# Fitting a nanobody to the surface of a C-type cytochrome

The surface this nanobody covered was a short run of helices and loops on a C-type cytochrome from Azoarcus taiwanensis. It offered a methionine, an isoleucine and two prolines, set among charged side chains. All structures and binding effects described here were computed by a structure prediction model, and none was measured in a laboratory.

Target sequence: MIAVGLSLPAAQAAEWLPTVFTFGASSAVAADIAKGEELAPRCVACHGAGGNSTIPKYPRLCGQHEEYLLKSMLAFRDGQRDDPEMAPQVMIYEDEDLAGLAAYFAAQKCE

Starting nanobody: QVQLQESGGGLVQPGGSLRLSCAASGTGARLNNAGWYRQAPGKERELVASITGGGSTNYAESVEGRFTISRDNVKNTLYLQMNSLKPEDTAMYYCRDAKTRSWGQGTQVTVSS

Backbone model:
Amino acid sequence: MIAVGLSLPAAQAAEWLPTVFTFGASSAVAADIAKGEELAPRCVACHGAGGNSTIPKYPRLCGQHEEYLLKSMLAFRDGQRDDPEMAPQVMIYEDEDLAGLAAYFAAQKCE
Amino acid sequence: QVQLQESGGGLVQPGGSLRLSCAASGTGARLNNAGWYRQAPGKERELVASITGGGSTNYAESVEGRFTISRDNVKNTLYLQMNSLKPEDTAMYYCRDAKTRSWGQGTQVTVSS
Repeated sequence: MIAVGLSLPAAQAAEWLPTVFTFGASSAVAADIAKGEELAPRCVACHGAGGNSTIPKYPRLCGQHEEYLLKSMLAFRDGQRDDPEMAPQVMIYEDEDLAGLAAYFAAQKCE
Repeated sequence: QVQLQESGGGLVQPGGSLRLSCAASGTGARLNNAGWYRQAPGKERELVASITGGGSTNYAESVEGRFTISRDNVKNTLYLQMNSLKPEDTAMYYCRDAKTRSWGQGTQVTVSS
């Protein structure tokens, strides 16, 4: 009875918030920026916090176009871009993980 | 659809060796960036070894120097040579092609005296 069935605005067992997205998301990977933020610390050693790399051989990711970030990570994962450093980093991630990372870094401001 | 068939697991004594195979078949089943994963009971699946389309390899620290990943592009088959096996290598081993993200049924490796 309590809002564990949970009130519509904040807590209704995911029916109201996620339901409005099911139609479009069911056929494509939907970005989850919070998931991207959770995964981002694994990228920091090379790309810097928020993607603000100071190491010349590792590109900055902050503020980069989301579509490009996703396309690039998928290309590393599936072998269209051959890179012995990046391929292992992304091979463990599902499409939704990479979509979240792309959204996360695209939203970062370069400092 | 891509089908992956792992084989070569079994029971082995500590210090022993096994060679796992992963044959890929089906439409679009060309191994490129690929890897071996393992999952011990109660643990998350972890990447053990990977090989890129260009042949570059990478290994988890716990297996480096003992395991060797390789690929036969003619047979479309991924291999994992496991030497100097330890009880902590006991797990279900899976191969995965990174592009298709399919899992096979796995092959059990058990290392015990």

Numbering runs sequentially along each chain, with no antibody scheme applied. All three of the nanobody's binding loops, CDR1, CDR2 and CDR3, met the target, as did framework residues Tyr37 and Leu47. Every swap was made in the nanobody, and each variant was built from and compared with the best design so far, called the current lead.

## The loops facing target residues Arg77 to Asp82

The first variant changed Ala98 to Arg in CDR3, where the alanine had rested against the target's Arg77. Predicted affinity fell, and the starting design remained the current lead. The model found no reliable way to dock the variant. A long, positive side chain beside another arginine plausibly brought both crowding and repulsion.

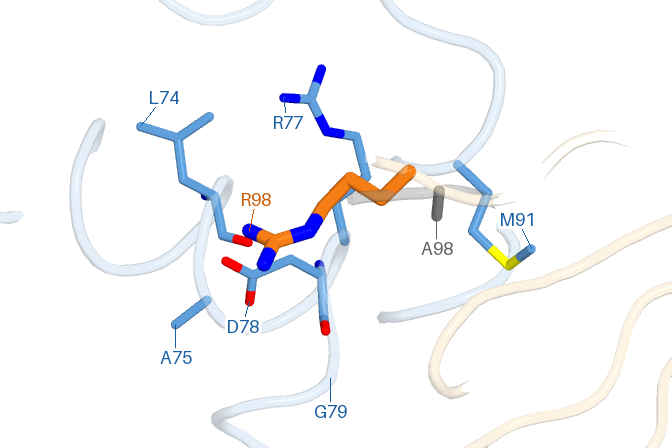
Ala98 to Arg, laid onto the earlier pose near target Arg77, Asp78 and Met91, with the old side chain gray, the new one orange and target residues blue. Throughout, dashed lines are the polar contacts of just the one model drawn; some don't hold up in repeat predictions, and the text doesn't count them.

Next came Gly53 to Val, at a CDR2 position with no consistent target contact. With this swap, the binder was predicted to bind more avidly, and the variant became the current lead. The valine only grazed target Gly79, while the binder's Asn33 gained a contact with target Asp78. So light a touch hardly explains the gain, though valine, being less flexible than glycine, may also have steadied the loop.

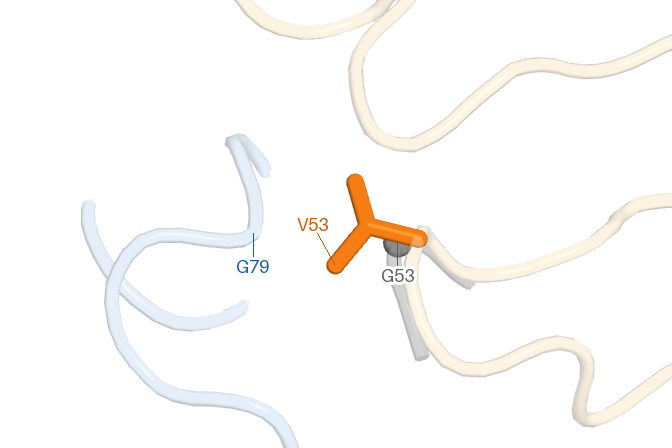
Gly53 to Val, with target Gly79.

Its neighbour followed, Gly54 to Asp. The glycine had just brushed target Asp82. In this variant, the binder's modelled hold was weaker, and the swap was dropped. No dependable pose emerged, but placing one negative charge near another was a likely cause.

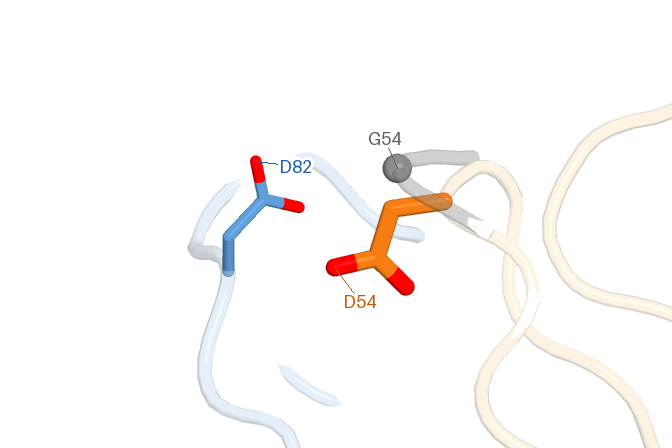
Gly54 to Asp, with target Asp82.

## The face over target Pro88 and Met91

One variant combined Ser50 to Tyr, Ser56 to Gly and Arg101 to Leu. Ser50 had sat against target Met91 and Ser56 against target Pro84, while Arg101 lay beside target Arg77 and formed a salt bridge with target Glu94. Computed affinity diminished, so none of the swaps was kept.

Tyr50 spread across the target's Pro84, Ala87, Pro88 and Met91, but Gly56 and Leu101 made no lasting contacts. The binder shifted, and its Asn33 lost hydrogen bonds to the backbone of target Phe76 and Arg77. Those losses may have outweighed the new packing, although no single swap could be blamed.

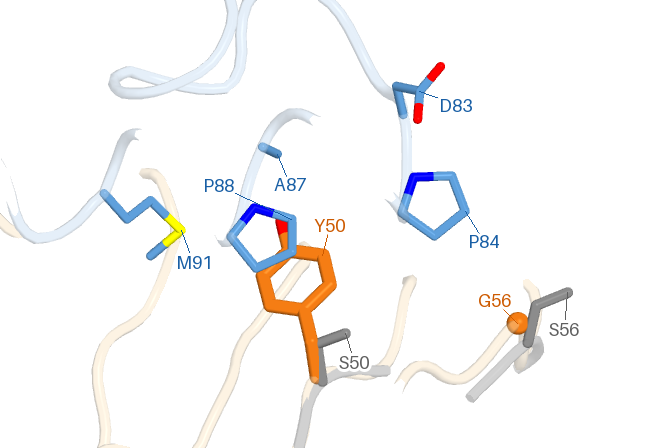
Ser50 to Tyr and Ser56 to Gly, with the old binder laid onto the new pose near target Pro84, Ala87, Pro88 and Met91.

Ser50 to Arg then changed that same neighbour of target Met91 on its own. With arginine there, the binder was expected to bind far less avidly, and serine stayed. The model could not settle on a placement. A bulky charged group probably suited this largely nonpolar patch poorly, since burying a charge means stripping away its water.

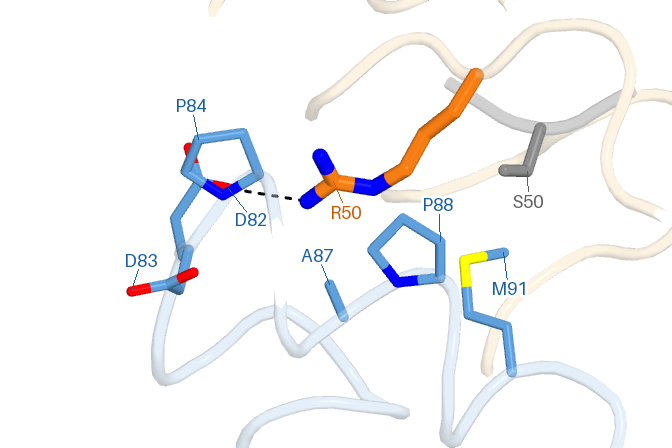
Ser50 to Arg, with target Ala87, Pro88 and Met91.

Asn58 to His altered a CDR2 residue that leaned on target Pro88. The predicted hold was essentially unchanged, and the current lead kept its asparagine. Histidine leaned on the same proline, suggesting that either side chain could supply this contact.

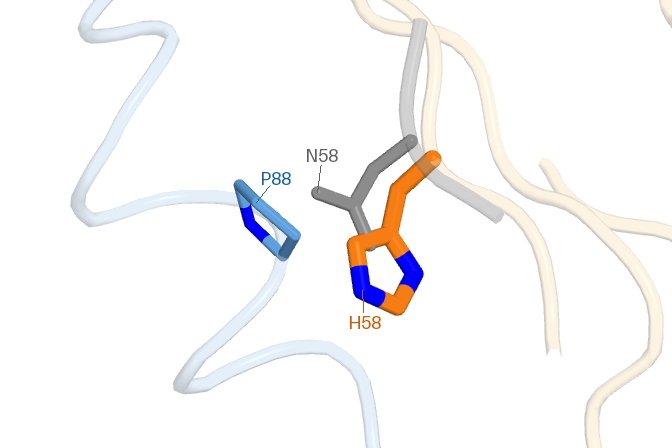
Asn58 to His, with target Pro88.

## Around the binder's Asn33 and Thr52

Asn33 to Tyr, Gly54 to Asn and Lys99 to Leu came together. Besides bonding to the target backbone, Asn33 had touched target Asp78 and Met91. Gly54 had skimmed target Asp82, and Lys99 had lain against target Asp78. Predicted affinity dropped sharply, and the set was discarded. There was no trustworthy pose to inspect. Tyrosine would struggle to reproduce the bonding of asparagine's compact amide, but losing a lysine beside an aspartate, or a glycine in a loop, could also have mattered.

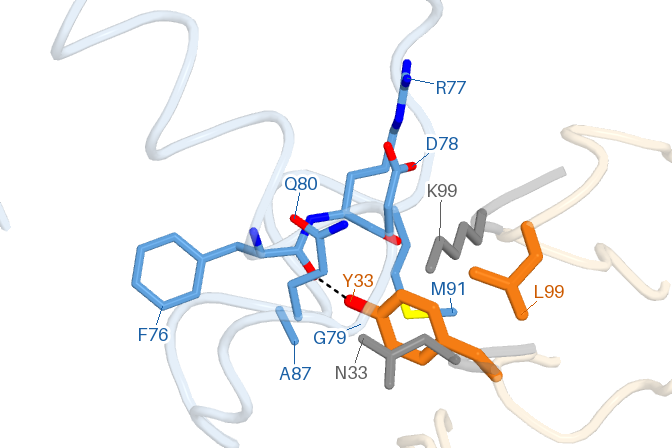
Asn33 to Tyr and Lys99 to Leu, with target Phe76, Arg77, Asp78 and Met91.

Thr52 to Asn changed a CDR2 residue that, in the current lead, only lightly touched target Asp82 and Ala87. With this swap, the binder was predicted to bind less avidly, so threonine remained. Docking became uncertain, and the faint original contacts did not explain why.

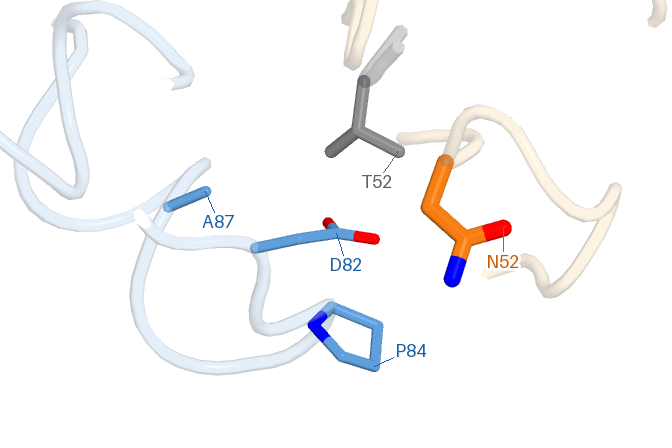
Thr52 to Asn, with target Asp82, Pro84 and Ala87.

Ser50 to Trp was tried with Arg96 to Lys and Arg101 to Lys. The serine had met target Met91, and both CDR3 arginines had paired with target Glu94. The modelled hold was weaker, and the current lead stood. Trp50 covered target Pro88 and Met91, Lys96 touched that methionine, and Lys101 stayed near target Arg77. Neither lysine paired with Glu94, and the binder moved, breaking Asn33's backbone bonds. Keeping the positive charges was apparently not enough in this combination.

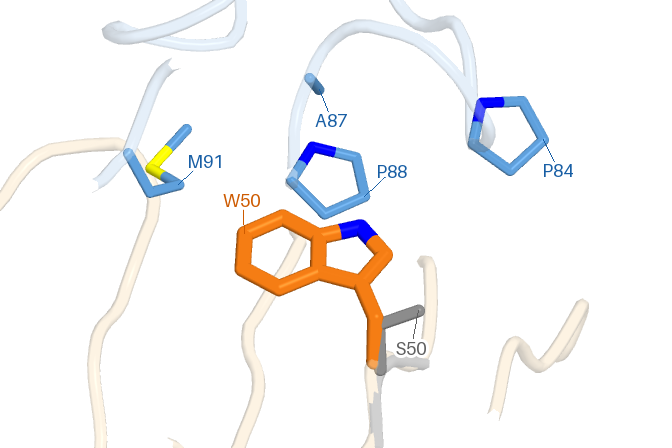
Ser50 to Trp, with the old binder laid onto the new pose near target Pro88 and Met91.

Another variant joined Asn33 to Phe, Ser56 to Gly and Arg101 to Ser. On the target, the old residues had respectively bonded to the backbone of Phe76 and Arg77, rested on Pro84 and paired with Glu94. Computed affinity fell steeply, and the swaps were dropped. No convincing pose was found. Phenylalanine's ring cannot replace those hydrogen bonds and serine cannot form a salt bridge, so several attachments were probably lost at once.

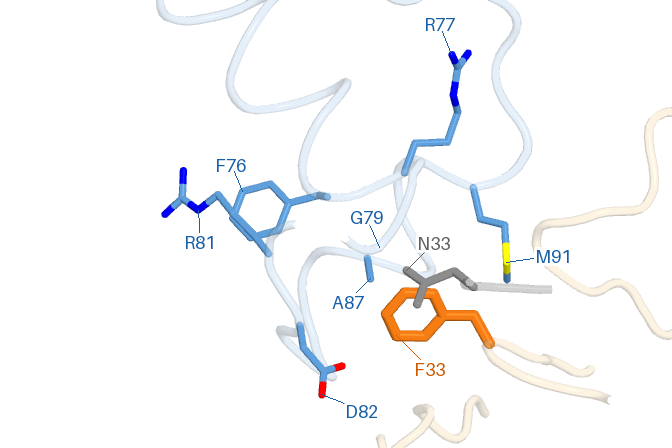
Asn33 to Phe, with target Phe76, Arg77 and Met91.

Thr52 to Ala shortened the side chain lying near target Asp82 and Ala87. The binder was expected to bind less avidly, and the swap was set aside. Its placement was unresolved. Alanine lacks both the hydroxyl and the branching of threonine, either of which might have supported the loop.

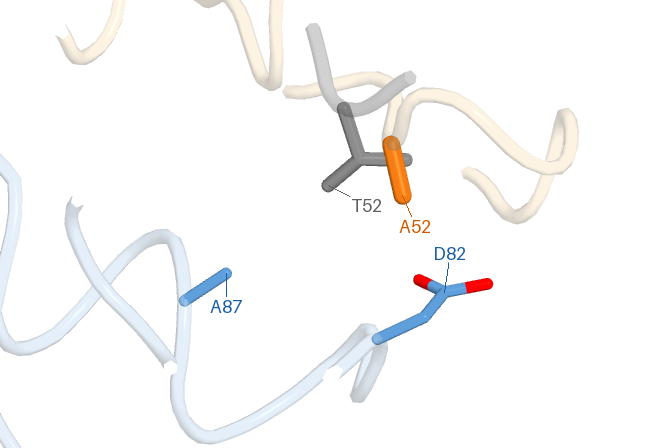
Thr52 to Ala, with target Asp82 and Ala87.

Asn33 to Lys arrived with Ser50 to Ile and Ala98 to Pro, replacing the backbone-bonding asparagine and the small residues against target Met91 and Arg77. The predicted hold was far weaker, and nothing was carried forward. Without a reliable pose, the lost amide and a CDR3 constrained by proline were only possible explanations.

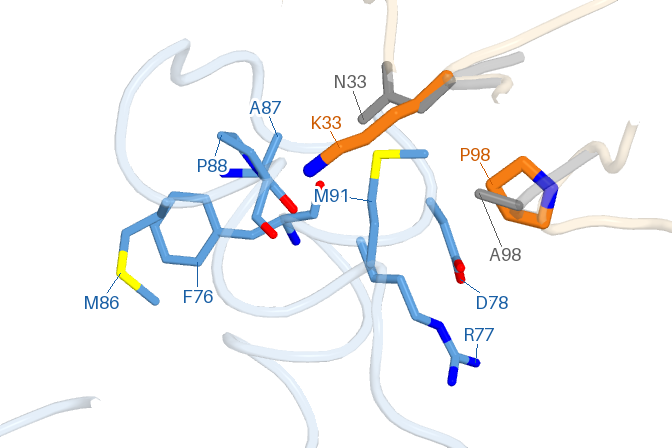
Asn33 to Lys and Ala98 to Pro, laid onto the earlier pose near target Phe76, Arg77, Asp78 and Met91.

Thr52 to Gly removed the side chain near target Asp82 and Ala87 altogether. Computed affinity declined, and threonine stayed. Docking was again uncertain. With asparagine, alanine and glycine all falling short, threonine's branched shape may have mattered more than its light contacts suggested.

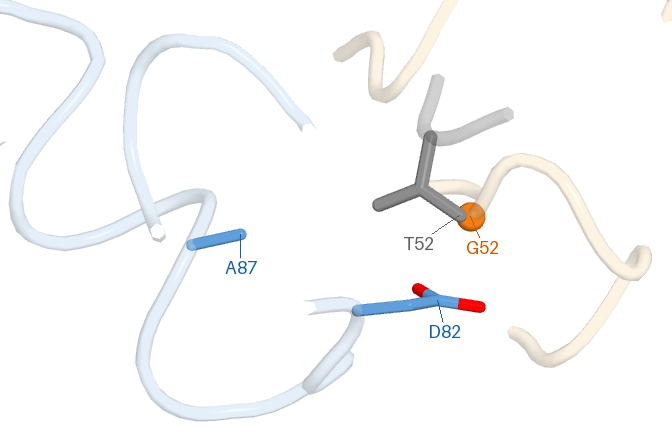
Thr52 to Gly, with target Asp82 and Ala87.

## From target Pro84 to Glu94

Ser50 to Asp, Gly54 to Leu and Arg96 to Tyr changed residues that had met target Met91, Asp82 and Glu94, respectively. The binder was predicted to bind much less avidly, and the set was rejected. It could not be placed reliably. A charge against methionine, a crowded loop and a missing salt bridge were all candidate causes.

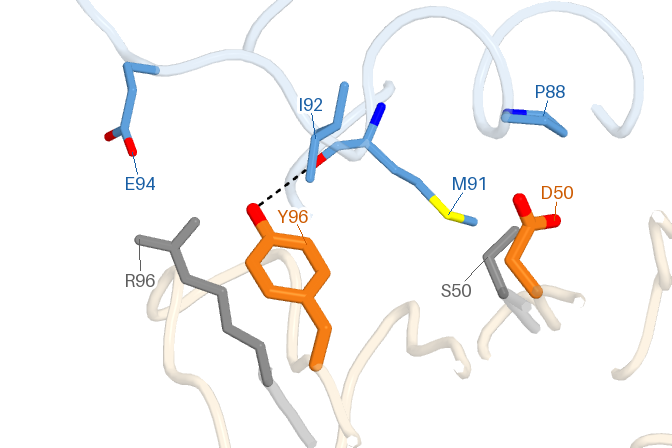
Arg96 to Tyr and Ser50 to Asp, with target Pro88, Met91, Ile92 and Glu94.

Arg96 to Tyr was then tested alone, replacing a salt-bridge partner of target Glu94. The modelled hold was about the same, and the current lead kept arginine. In a shifted pose, tyrosine lay against target Met91 and Ile92 and hydrogen-bonded to the methionine's backbone, perhaps compensating for the lost bridge. The preceding variant's steep loss therefore probably involved its other swaps.

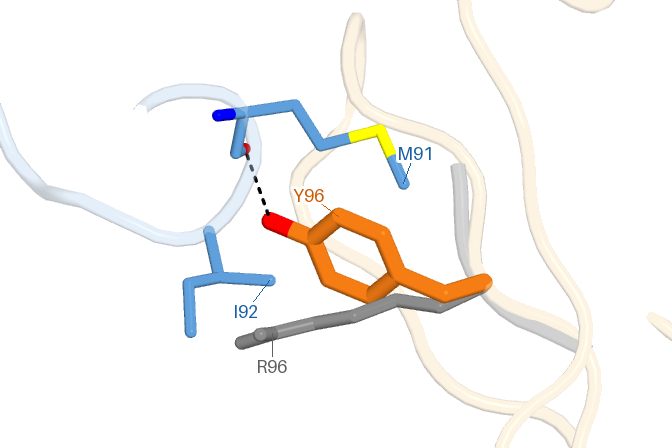
Arg96 to Tyr, with the old binder laid onto the new pose near target Met91 and Ile92.

Ser50 to Met lengthened the side chain resting on target Met91. Predicted affinity improved, making this the current lead. Met50 reached target Ala87 and Pro88 as well as Met91, and the binder's Ala98 took over from Asn33 in touching that target methionine. A flexible, nonpolar chain likely filled this patch without the displacement seen in the variants carrying aromatic rings here.

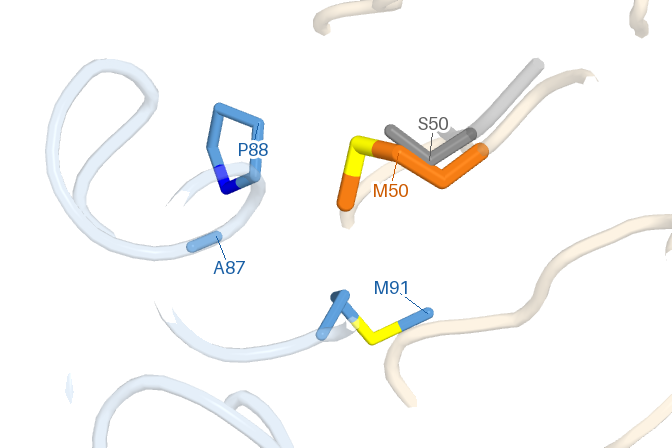
Ser50 to Met, with target Ala87, Pro88 and Met91.

## CDR1 and CDR2 along the target's loop

Asn32 to Tyr, Ser56 to Tyr and Arg96 to Lys came next. Asn32 had grazed target Asp78, Ser56 had touched target Pro84, and Arg96 had paired with target Glu94. The binder was expected to bind far less avidly, and the current lead stood. Tyr32 added little, Tyr56 covered target Asp82 and Pro84, and Lys96 merely brushed target Met91. The lost salt bridge may have contributed, along with a lost hydrogen bond from the binder's Tyr37, but the swaps were not separated.

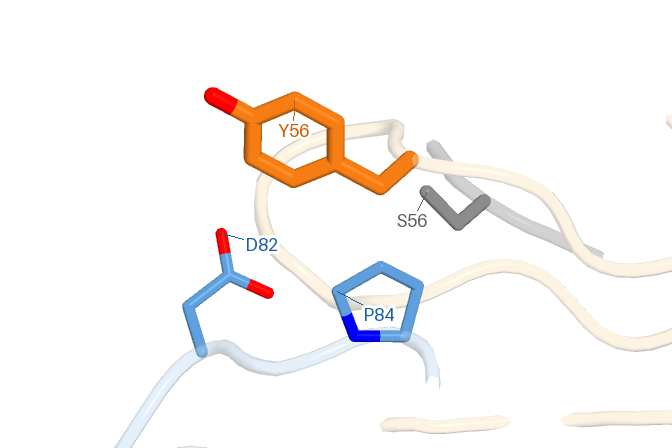
Ser56 to Tyr, with target Asp82 and Pro84.

Asn32 to Arg was combined with Gly35 to Met and Ala98 to Gly. Asn32 and Gly35 had only skimmed target Asp78 and Met91, respectively, while Ala98 had rested on target Arg77 and Met91. The predicted hold was stronger, and all three swaps entered the current lead.

Arg32 hydrogen-bonded to the backbone of target Asp78 and lay along target Gln80, Met35 pressed on target Met91, and Gly98 kept only faint contacts. The binder's Arg101 gained a hydrogen bond to the Met91 backbone as Tyr37 lost its own, and Leu47 left target Ile92. The added bonding and nonpolar packing plausibly outweighed the losses, though the credit belonged to the set.

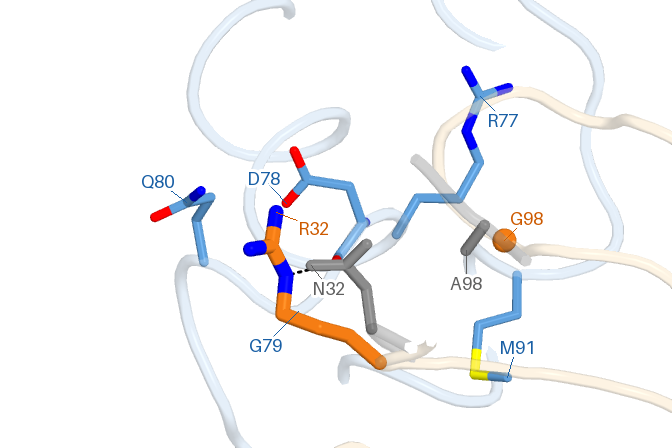
Ala98 to Gly and Asn32 to Arg, with target Arg77, Asp78, Gln80 and Met91.

Val53 to Ile enlarged a residue that by now sat against target Gly79 and Asp82. Computed affinity was about the same, and valine stayed. Isoleucine touched the same residues, so its extra carbon apparently added little.

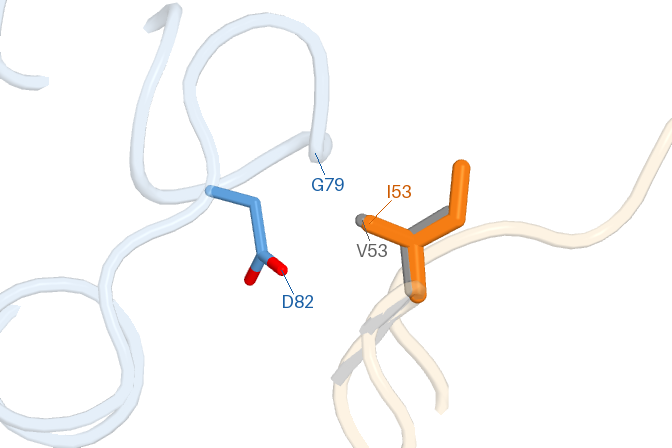
Val53 to Ile, with target Gly79 and Asp82.

## What this surface asks of a binder

The best design carried Asn32 to Arg, Gly35 to Met, Ser50 to Met, Gly53 to Val and Ala98 to Gly. It was predicted to bind far better than the start, with moderate confidence in the modelled interface.

Final nanobody: QVQLQESGGGLVQPGGSLRLSCAASGTGARLRNAMWYRQAPGKERELVAMITVGGSTNYAESVEGRFTISRDNVKNTLYLQMNSLKPEDTAMYYCRDGKTRSWGQGTQVTVSS

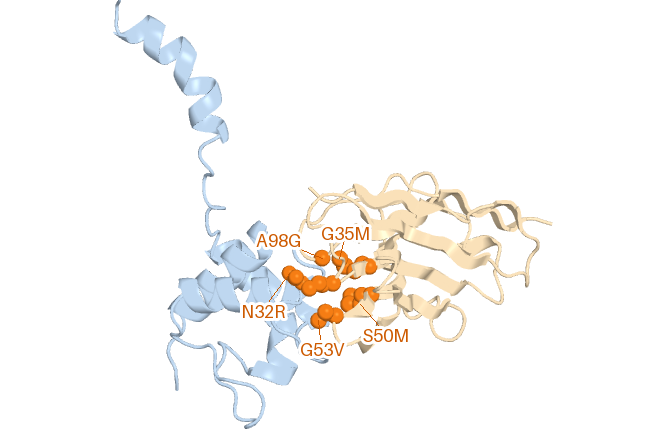
The whole final complex, with the target pale blue, the binder pale orange and side chains that differ from the start as orange spheres.

The predictions favored flexible, nonpolar cover for target Pro88 and Met91, supplied by the binder's Met50 and, within a combined change, Met35. They also favored hydrogen bonds to the target backbone from Phe76 to Asp78, made by a compact Asn33 and a long Arg32. Arg96 and Arg101 paired with target Glu94, although tyrosine served about equally at 96. In CDR2, the preferences were threonine at 52 and a branched, nonpolar residue at 53, while 58 accepted asparagine or histidine.

The predictions argued against arginine at binder position 50, like charges beside target Arg77 or Asp82 at positions 98 and 54, and trimming Thr52. Replacing Asn33, putting an aromatic ring at 50 and substituting lysine for the CDR3 arginines also looked unfavorable, though each was seen only alongside other swaps.